Computed effects of successive mutations in a minibinder against an SGNH/GDSL hydrolase family protein

The target was an SGNH/GDSL hydrolase family protein from Bacillota, a family that includes many esterases and lipases; the sequence used may be a single domain of it. The binder was a minibinder of 91 residues. All structures here were computed, and every effect on binding is likewise a calculation, derived from how a structure prediction model judged the interface; nothing was measured.

Target sequence: MKILFFGDSITDMGRNRDENADEIYTYGSGYPMLVASALYRKNPLQYQVINRGIGGDRVADLTARIRYDVWIQNPDVLTILVGINNVWDELNYNDAQESDRFRKIYSMMIEDTLKRLPNVKIILGEPFALKGKNTETRFEPFQKTYIKYAKIVQDLAEQYQIYFLSLQEKFDQAAQKFGAEKFLYDGMHPMVAGATLIADAWLELFEKSILGNMENF

Starting design: MRELEILEEVMERAKELGEEEIYEKLKEFYDKFEDIRKSGGKGYTKKEILDLAYELNKILDEIIIKFGGKDEELVQVALVSVSEYQRAYIH

Predicted complex (target, then binder):
Amino acid sequence: MKILFFGDSITDMGRNRDENADEIYTYGSGYPMLVASALYRKNPLQYQVINRGIGGDRVADLTARIRYDVWIQNPDVLTILVGINNVWDELNYNDAQESDRFRKIYSMMIEDTLKRLPNVKIILGEPFALKGKNTETRFEPFQKTYIKYAKIVQDLAEQYQIYFLSLQEKFDQAAQKFGAEKFLYDGMHPMVAGATLIADAWLELFEKSILGNMENF
Amino acid sequence: MRELEILEEVMERAKELGEEEIYEKLKEFYDKFEDIRKSGGKGYTKKEILDLAYELNKILDEIIIKFGGKDEELVQVALVSVSEYQRAYIH
């Protein structure tokens, strides 16, 4: 079973992006590595985890490279986690049209992926954030904006009847107990504990909704 | 060089398709990019380089929305130009 993680810096997390990189350097230090660790612990012959995160990517950048980075890889499970950099584009450039373009382009990317890979299981990750170094000075307008993008992603998952990886509530609860800095370094990028939250949520969804359905068939 | 050659290809295809507005946006970006290249990136702030990446991303958004599923080659060449700019100057 081939499992591919597609996204921005939260997915990239320092992976060697060289096409010819030795496999051991291609996982990064984020949640894709933790998912790989958990799955390979159960059966190292059953799963192949592929990281295709690129730091700084917006949804258009993902669409840009999806044929090479995703479609030709022919994954069985595709996770897409993107949107926080689109949020910053809206805020930093006062771009009232950014969220509509994000929705349209993301929708086109999903449709084209389902056309190209009709049997792929798609998981859309919820954009998430906490108060922190990079978010605190404008947190209220930032929060209002990213909630809009999170809602767009949730609505797309419902529209296309694909999976939604809910993350924000888990981060909020963890931050309330232990402090935001334990999970997100700067309000956006995961610490090890934050990457663990994402990986655990992903594994729960995979076991209950994806792997359980495959076992019934 | 390679970055500029790929961007020229996107511009030529936009012109062939009669997309005057997209062509002019790409040409304006091309002129700014060429100016950065002449300086070797020296004398440009990180913010100025990121602002140009934003501009190119918005042109890419327009190309994807207008031509996605209609002219895959134009979209593909435009995507390559975004990737080459980011690789050359954003890291």

In its modelled complex, the starting design met the target mainly through its helix 3, with a smaller contribution from helix 4. At one end of helix 3, binder D51 hydrogen-bonded to target Y93, and binder Y54 lay against target D89 and Y93 while hydrogen-bonding to D95. Binder K58 formed salt bridges with target D89 and E98, although target R101, of like charge, was close by. Binder D61 paired with that same R101. Further along, the contacts became greasier: binder I64 sat among target A60, T63, I105 and M108, and binder I65 rested on R101, K104 and I105. From helix 4, binder L79 touched target T63 and A64. In what follows, "the parent" is the best design at that point, and each variant was built from it and compared with it.

The first variant carried Y54N, in the middle of the helix 3 surface. As a result of Y54N, affinity toward the target was predicted to be lost, and by a large margin. Y54 had contacted target D89 and Y93 and hydrogen-bonded to D95. The model did not place the asparagine variant with confidence, so its new contacts cannot be read. Asparagine is polar but much smaller and has no aromatic ring, which probably left the space beside Y93 poorly filled. The parent was unchanged.

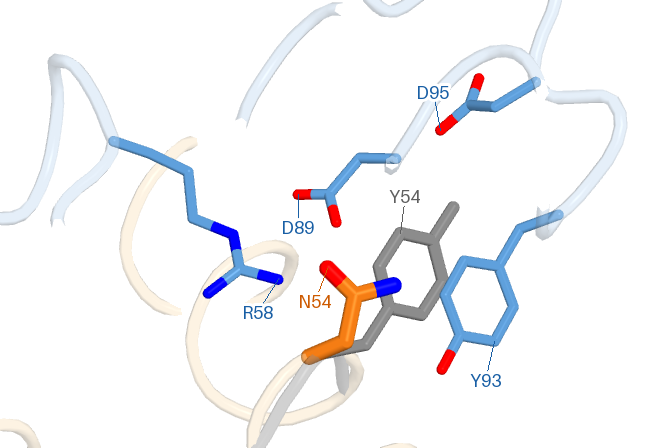
Close-up of Y54N laid onto the earlier design's pose, with the old side chain in gray, the new one in orange and target residues R58, D89, Y93 and D95 in blue. These views use one predicted model apiece and draw its polar contacts as dashes; only those that persist from model to model count as bonds in the text.

The next variant combined G68A, in the loop between helices 3 and 4, with H91L, at the C-terminal end. Bearing the G68A/H91L substitutions, the binder was predicted to bind the target far more strongly. G68 had made only marginal contact with target M108, whereas A68 rested against it; H91 had grazed target R17, whereas L91 lay on G56. Binder V75 also reached M108, and K58 settled on R101, while the D51 contacts with Y93 and the K58 salt bridge with D89 disappeared. The added nonpolar surface may have helped, but the two mutations were not separated. Both were carried forward in the new parent.

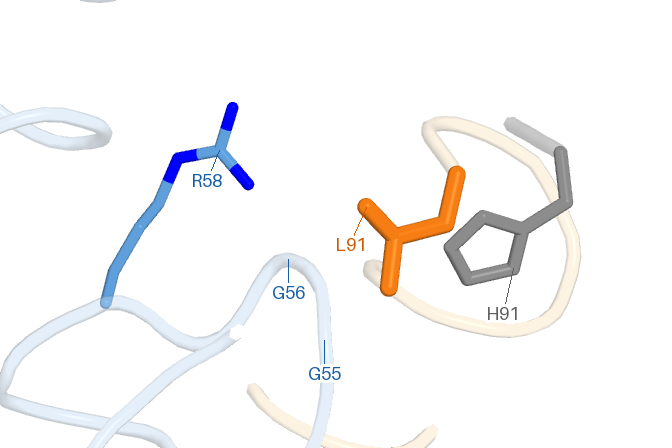
Close-up of H91L, with the old binder laid onto the new pose and target residues G55, G56 and R58 shown.

I65N, on helix 3, was then paired with Q86M, on helix 4. With I65N/Q86M, computed binding deteriorated sharply versus the parent. I65 had covered target R101, K104 and I105, while Q86 had hydrogen-bonded to target R58 and touched target D61. Neither replacement was confidently placed. Putting a polar side chain where isoleucine met I105 and removing a polar one beside R58 could each have hurt, and the pair does not show which mattered more. Neither mutation was kept.

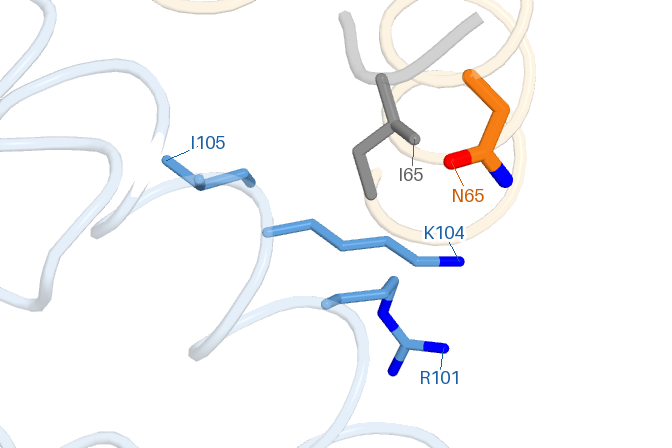
Close-up of I65N laid onto the earlier design's pose, with target residues R101, K104 and I105 shown.

L50K changed a helix 3 residue at the edge of the interface, near target Y93. Given L50K, the variant was expected to surpass the parent in binding the target, by a clear but not dramatic step. Leucine and lysine alike had only slight contact with Y93. The gains appeared elsewhere: binder Q76 hydrogen-bonded to the backbone of target A64, and binder S83 contacted and hydrogen-bonded to target D61. The local contacts do not explain the improvement, though a charged side chain is generally well suited to a position so little buried. L50K was carried forward.

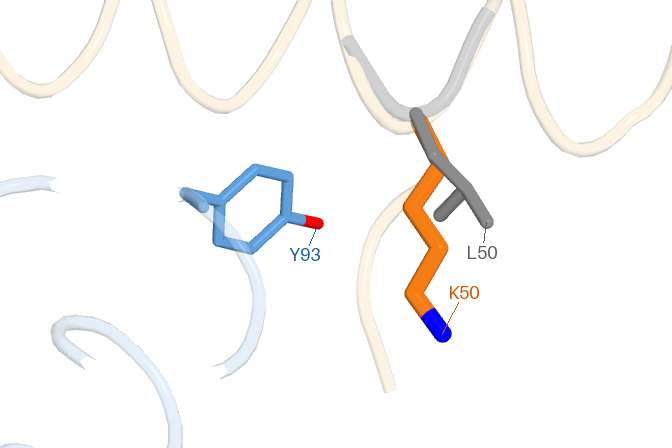
Close-up of L50K, with target residue Y93 shown.

I64Q followed, on the part of helix 3 facing target M108. The I64Q variant of the binder was predicted to lose affinity, and heavily. In the parent, I64 rested against M108; the glutamine was not confidently positioned. The likely reason is polarity, since glutamine is similar in length to many hydrophobic side chains but gains little from lying beside methionine. The parent kept its isoleucine.

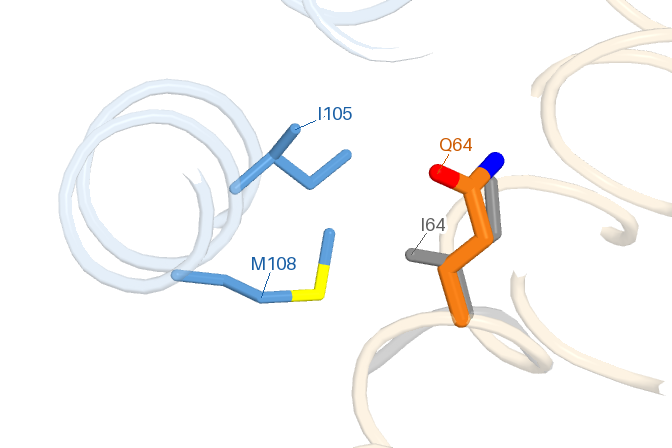
Close-up of I64Q laid onto the earlier design's pose, with target residues I105 and M108 shown.

Two more helix 3 residues, E62 and I65, were changed together in E62Q/I65S. As a result of E62Q/I65S, predicted affinity toward the target was largely lost. E62 had lain against target R101, and I65 against R101, K104 and I105; the model gave no trustworthy placement for either new side chain. Serine is small and polar, so lost hydrophobic cover over I105 is a plausible cause, but the loss of negative charge at position 62 came with it and cannot be excluded. Neither mutation was adopted.

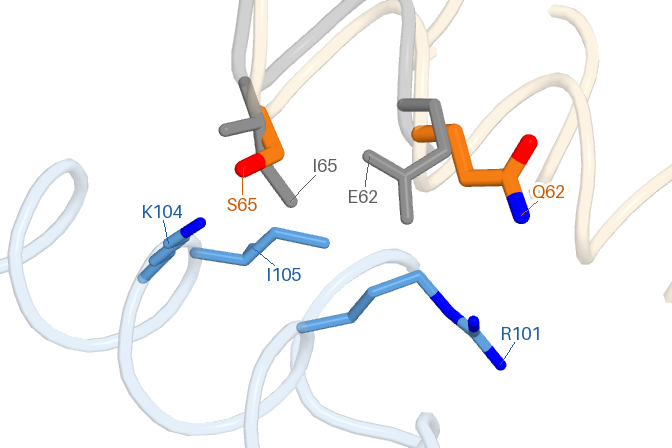
Close-up of I65S and E62Q, with target residues R101, K104 and I105 shown.

K50R exchanged one positively charged side chain for another at the edge position. Bearing the K50R substitution, the binder was predicted to bind the target with essentially unchanged strength. Both residues only brushed target Y93, and no other contact changed. Equal charge and similar length probably made the two interchangeable here. The parent retained K50.

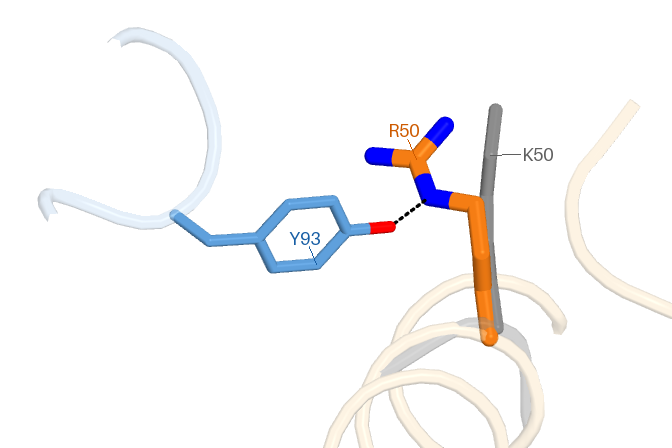
Close-up of K50R, with target residue Y93 shown.

A68T enlarged the loop residue next to target M108. With A68T, modelled binding deteriorated severely versus the parent. T68 still touched M108, yet binder V75 no longer did, Y54 lost its contact with target D95, and Q76 lost its hydrogen bond to the backbone of A64. New salt bridges, from K58 to E98 and from E62 to R101, did not compensate. Threonine is bulkier and more polar than alanine, which may have disturbed a close fit, although the contacts alone hardly account for so large a drop. A68 remained in the parent.

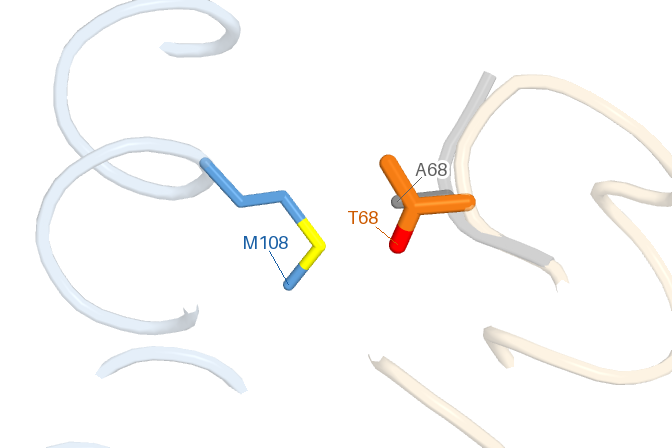
Close-up of A68T, with target residue M108 shown.

E62W tested position 62 by itself, replacing an acid with a large aromatic. Given E62W, the variant was expected to roughly equal the parent in binding the target. Both side chains lay against target R101. Glutamate offers opposite charge and tryptophan a broad aromatic face, and either can plausibly accompany an arginine. The parent kept E62.

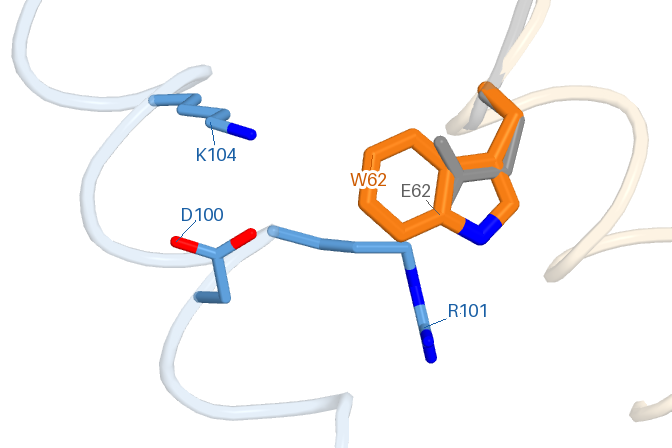
Close-up of E62W, with target residues D100, R101 and K104 shown.

Y54L returned to the central tyrosine, which in this parent contacted target D89, Y93 and D95 and hydrogen-bonded to D95. The Y54L variant of the binder was predicted to lose much of its affinity. Its leucine was not placed with confidence. Leucine is hydrophobic but has neither a ring nor a hydroxyl, so it could not reproduce the hydrogen bond to D95, a probable part of the loss. Y54 stayed.

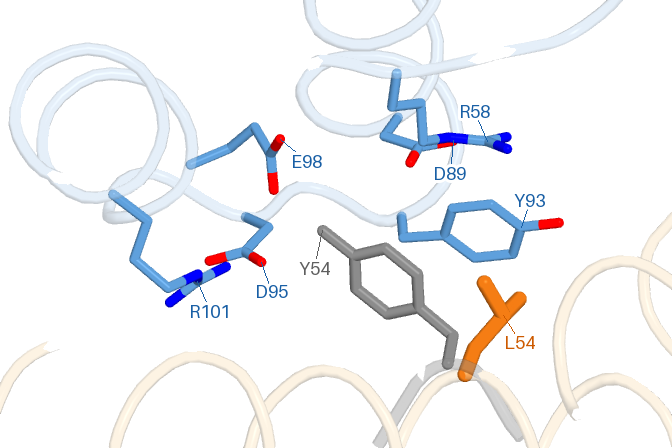
Close-up of Y54L, with target residues R58, D89, Y93, D95, E98 and R101 shown.

N57K introduced a positive charge on helix 3, close to a mixed-charge patch of the target. As a result of N57K, affinity toward the target was predicted to be gained, by a clear margin. N57 had made only slight contact with target R58, whereas K57 formed a salt bridge with target E98. It also came near the like-charged R101, and binder Q86 lost its hydrogen bond to R58. The new ionic pairing probably outweighed these costs. N57K was carried forward.

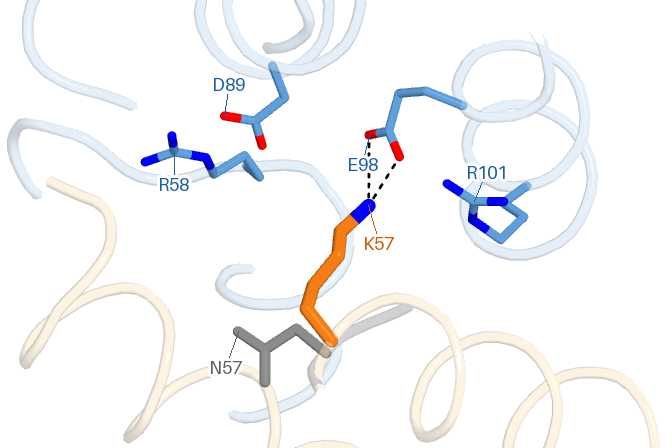
Close-up of N57K, with target residues R58, D89, E98 and R101 shown.

V82Y placed a large aromatic on helix 4. Bearing the V82Y substitution, the binder was predicted to bind the target about as strongly as the parent. V82 had scarcely met target A60, while Y82 lay against both A60 and target D61. In exchange, binder S83 lost its contact with target D61, and K57 switched its salt bridge from E98 to D89, moving nearer to R58. The added contact was probably offset by these rearrangements. V82 was retained.

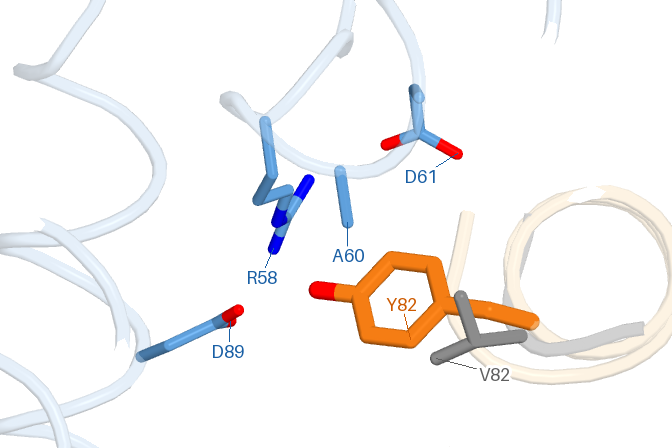
Close-up of V82Y, with target residues R58, A60, D61 and D89 shown.

K57H revisited the newly charged position. With K57H, computed binding held steady versus the parent. The salt bridge with target E98 was gone, but H57 contacted and hydrogen-bonded to target R58. Binder Q86 also hydrogen-bonded to R58, and Y54 to R101. A polar partnership with R58 may thus have substituted for the ionic one with E98. The parent kept K57.

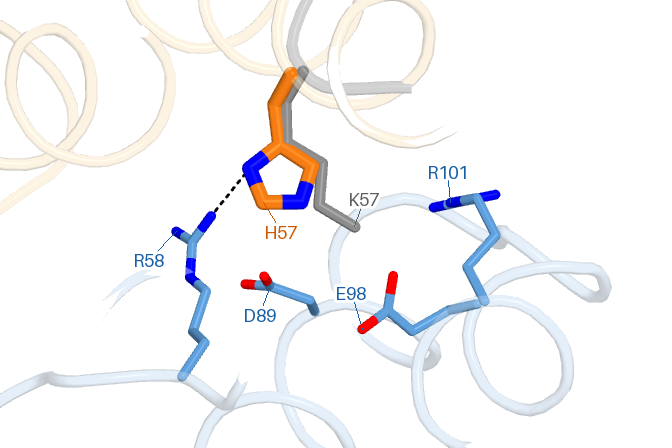
Close-up of K57H, with target residues R58, D89, E98 and R101 shown.

Y54R put a long, positively charged side chain in place of the tyrosine. Given Y54R, the variant was expected to fall far short of the parent in binding the target. R54 still touched target Y93 but lost the contacts with D89 and D95, including the hydrogen bond, and binder E72 lost its salt bridge with target R67. Opposite charge might have seemed attractive beside two aspartates, yet no salt bridge to either was modelled; arginine evidently did not replace what the tyrosine supplied. Y54 was kept.

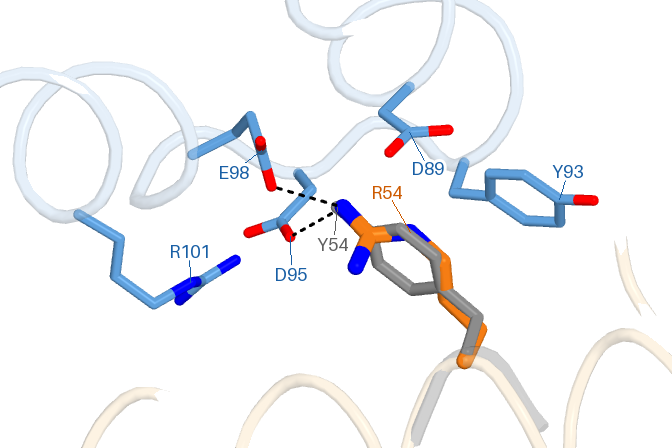
Close-up of Y54R, with target residues D89, Y93, D95, E98 and R101 shown.

K50R/Y54N combined two mutations already seen in earlier parents. The K50R/Y54N variant of the binder was predicted to lose affinity, again by a large margin. R50 still only skimmed target Y93, and N54 touched Y93 but not D89 or D95. K57 formed a salt bridge with D89, while K58 moved from R101 to D95 and I65 lost I105. Since K50R alone had been neutral and Y54N alone strongly unfavorable, the asparagine was the likelier cause. Neither change was adopted.

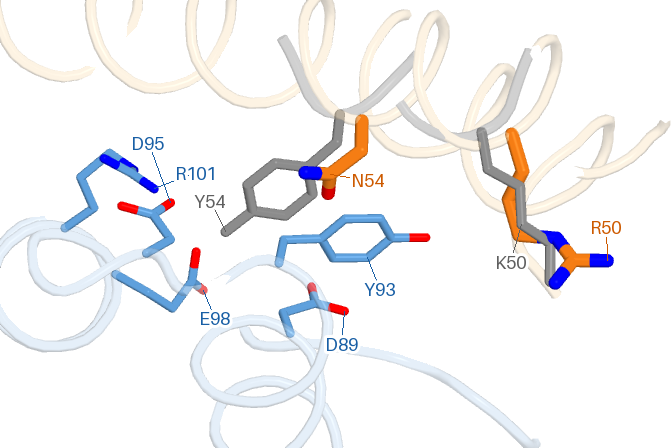
Close-up of Y54N and K50R, with target residues D89, Y93, D95, E98 and R101 shown.

The overall best design was therefore the parent that arose with N57K. It differed from the starting design by L50K, N57K, G68A and H91L, and was predicted to bind far more strongly.

Final design: MRELEILEEVMERAKELGEEEIYEKLKEFYDKFEDIRKSGGKGYTKKEIKDLAYELKKILDEIIIKFAGKDEELVQVALVSVSEYQRAYIL

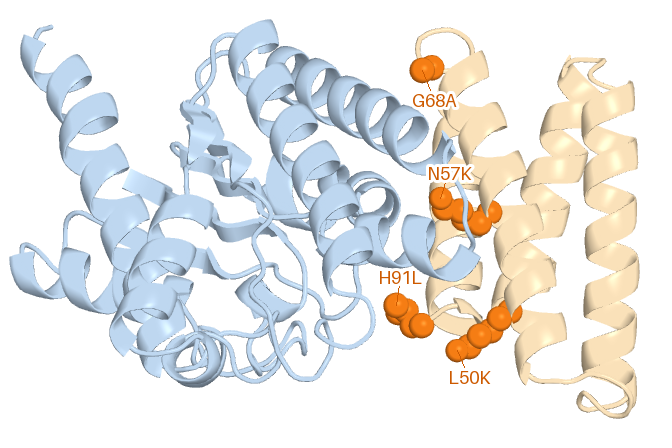
The whole final complex, with the target in pale blue, the binder in pale orange and the side chains that differ from the starting design as orange spheres.

Taken together, the predictions favored a binder that sets an aromatic residue against target Y93, flanked by D89 and D95. Tyrosine at position 54 was the clearest requirement: asparagine, leucine and arginine were all modelled as much worse, so polarity, greasiness or charge alone did not suffice. Next to it, position 57 favored a side chain able to engage the target's charged patch, with lysine reaching E98 and histidine reaching R58 about equally well; asparagine, which did little there, was less favored.

Near target I105 and M108, the predictions favored hydrophobic side chains. Glutamine at position 64 was strongly disfavored. Polar replacements at position 65 also fared badly, but only alongside other mutations, so that lesson is less certain. At position 68, alanine was much preferred to threonine, which advises against added bulk; its advantage over glycine was never separated from the H91L change, and neither was the value of leucine at position 91.

Other positions were more forgiving. Lysine and arginine were equivalent at position 50, where both were only lightly in contact, and lysine was favored over leucine. Position 62 accepted glutamate or tryptophan against R101, and position 82 accepted valine or tyrosine. For this target, then, the predictions favor preserving Y54 and the hydrophobic contact at I64, keeping I65 as a precaution, keeping residue 68 small, and using the neighboring positions to pair with the target's charged residues.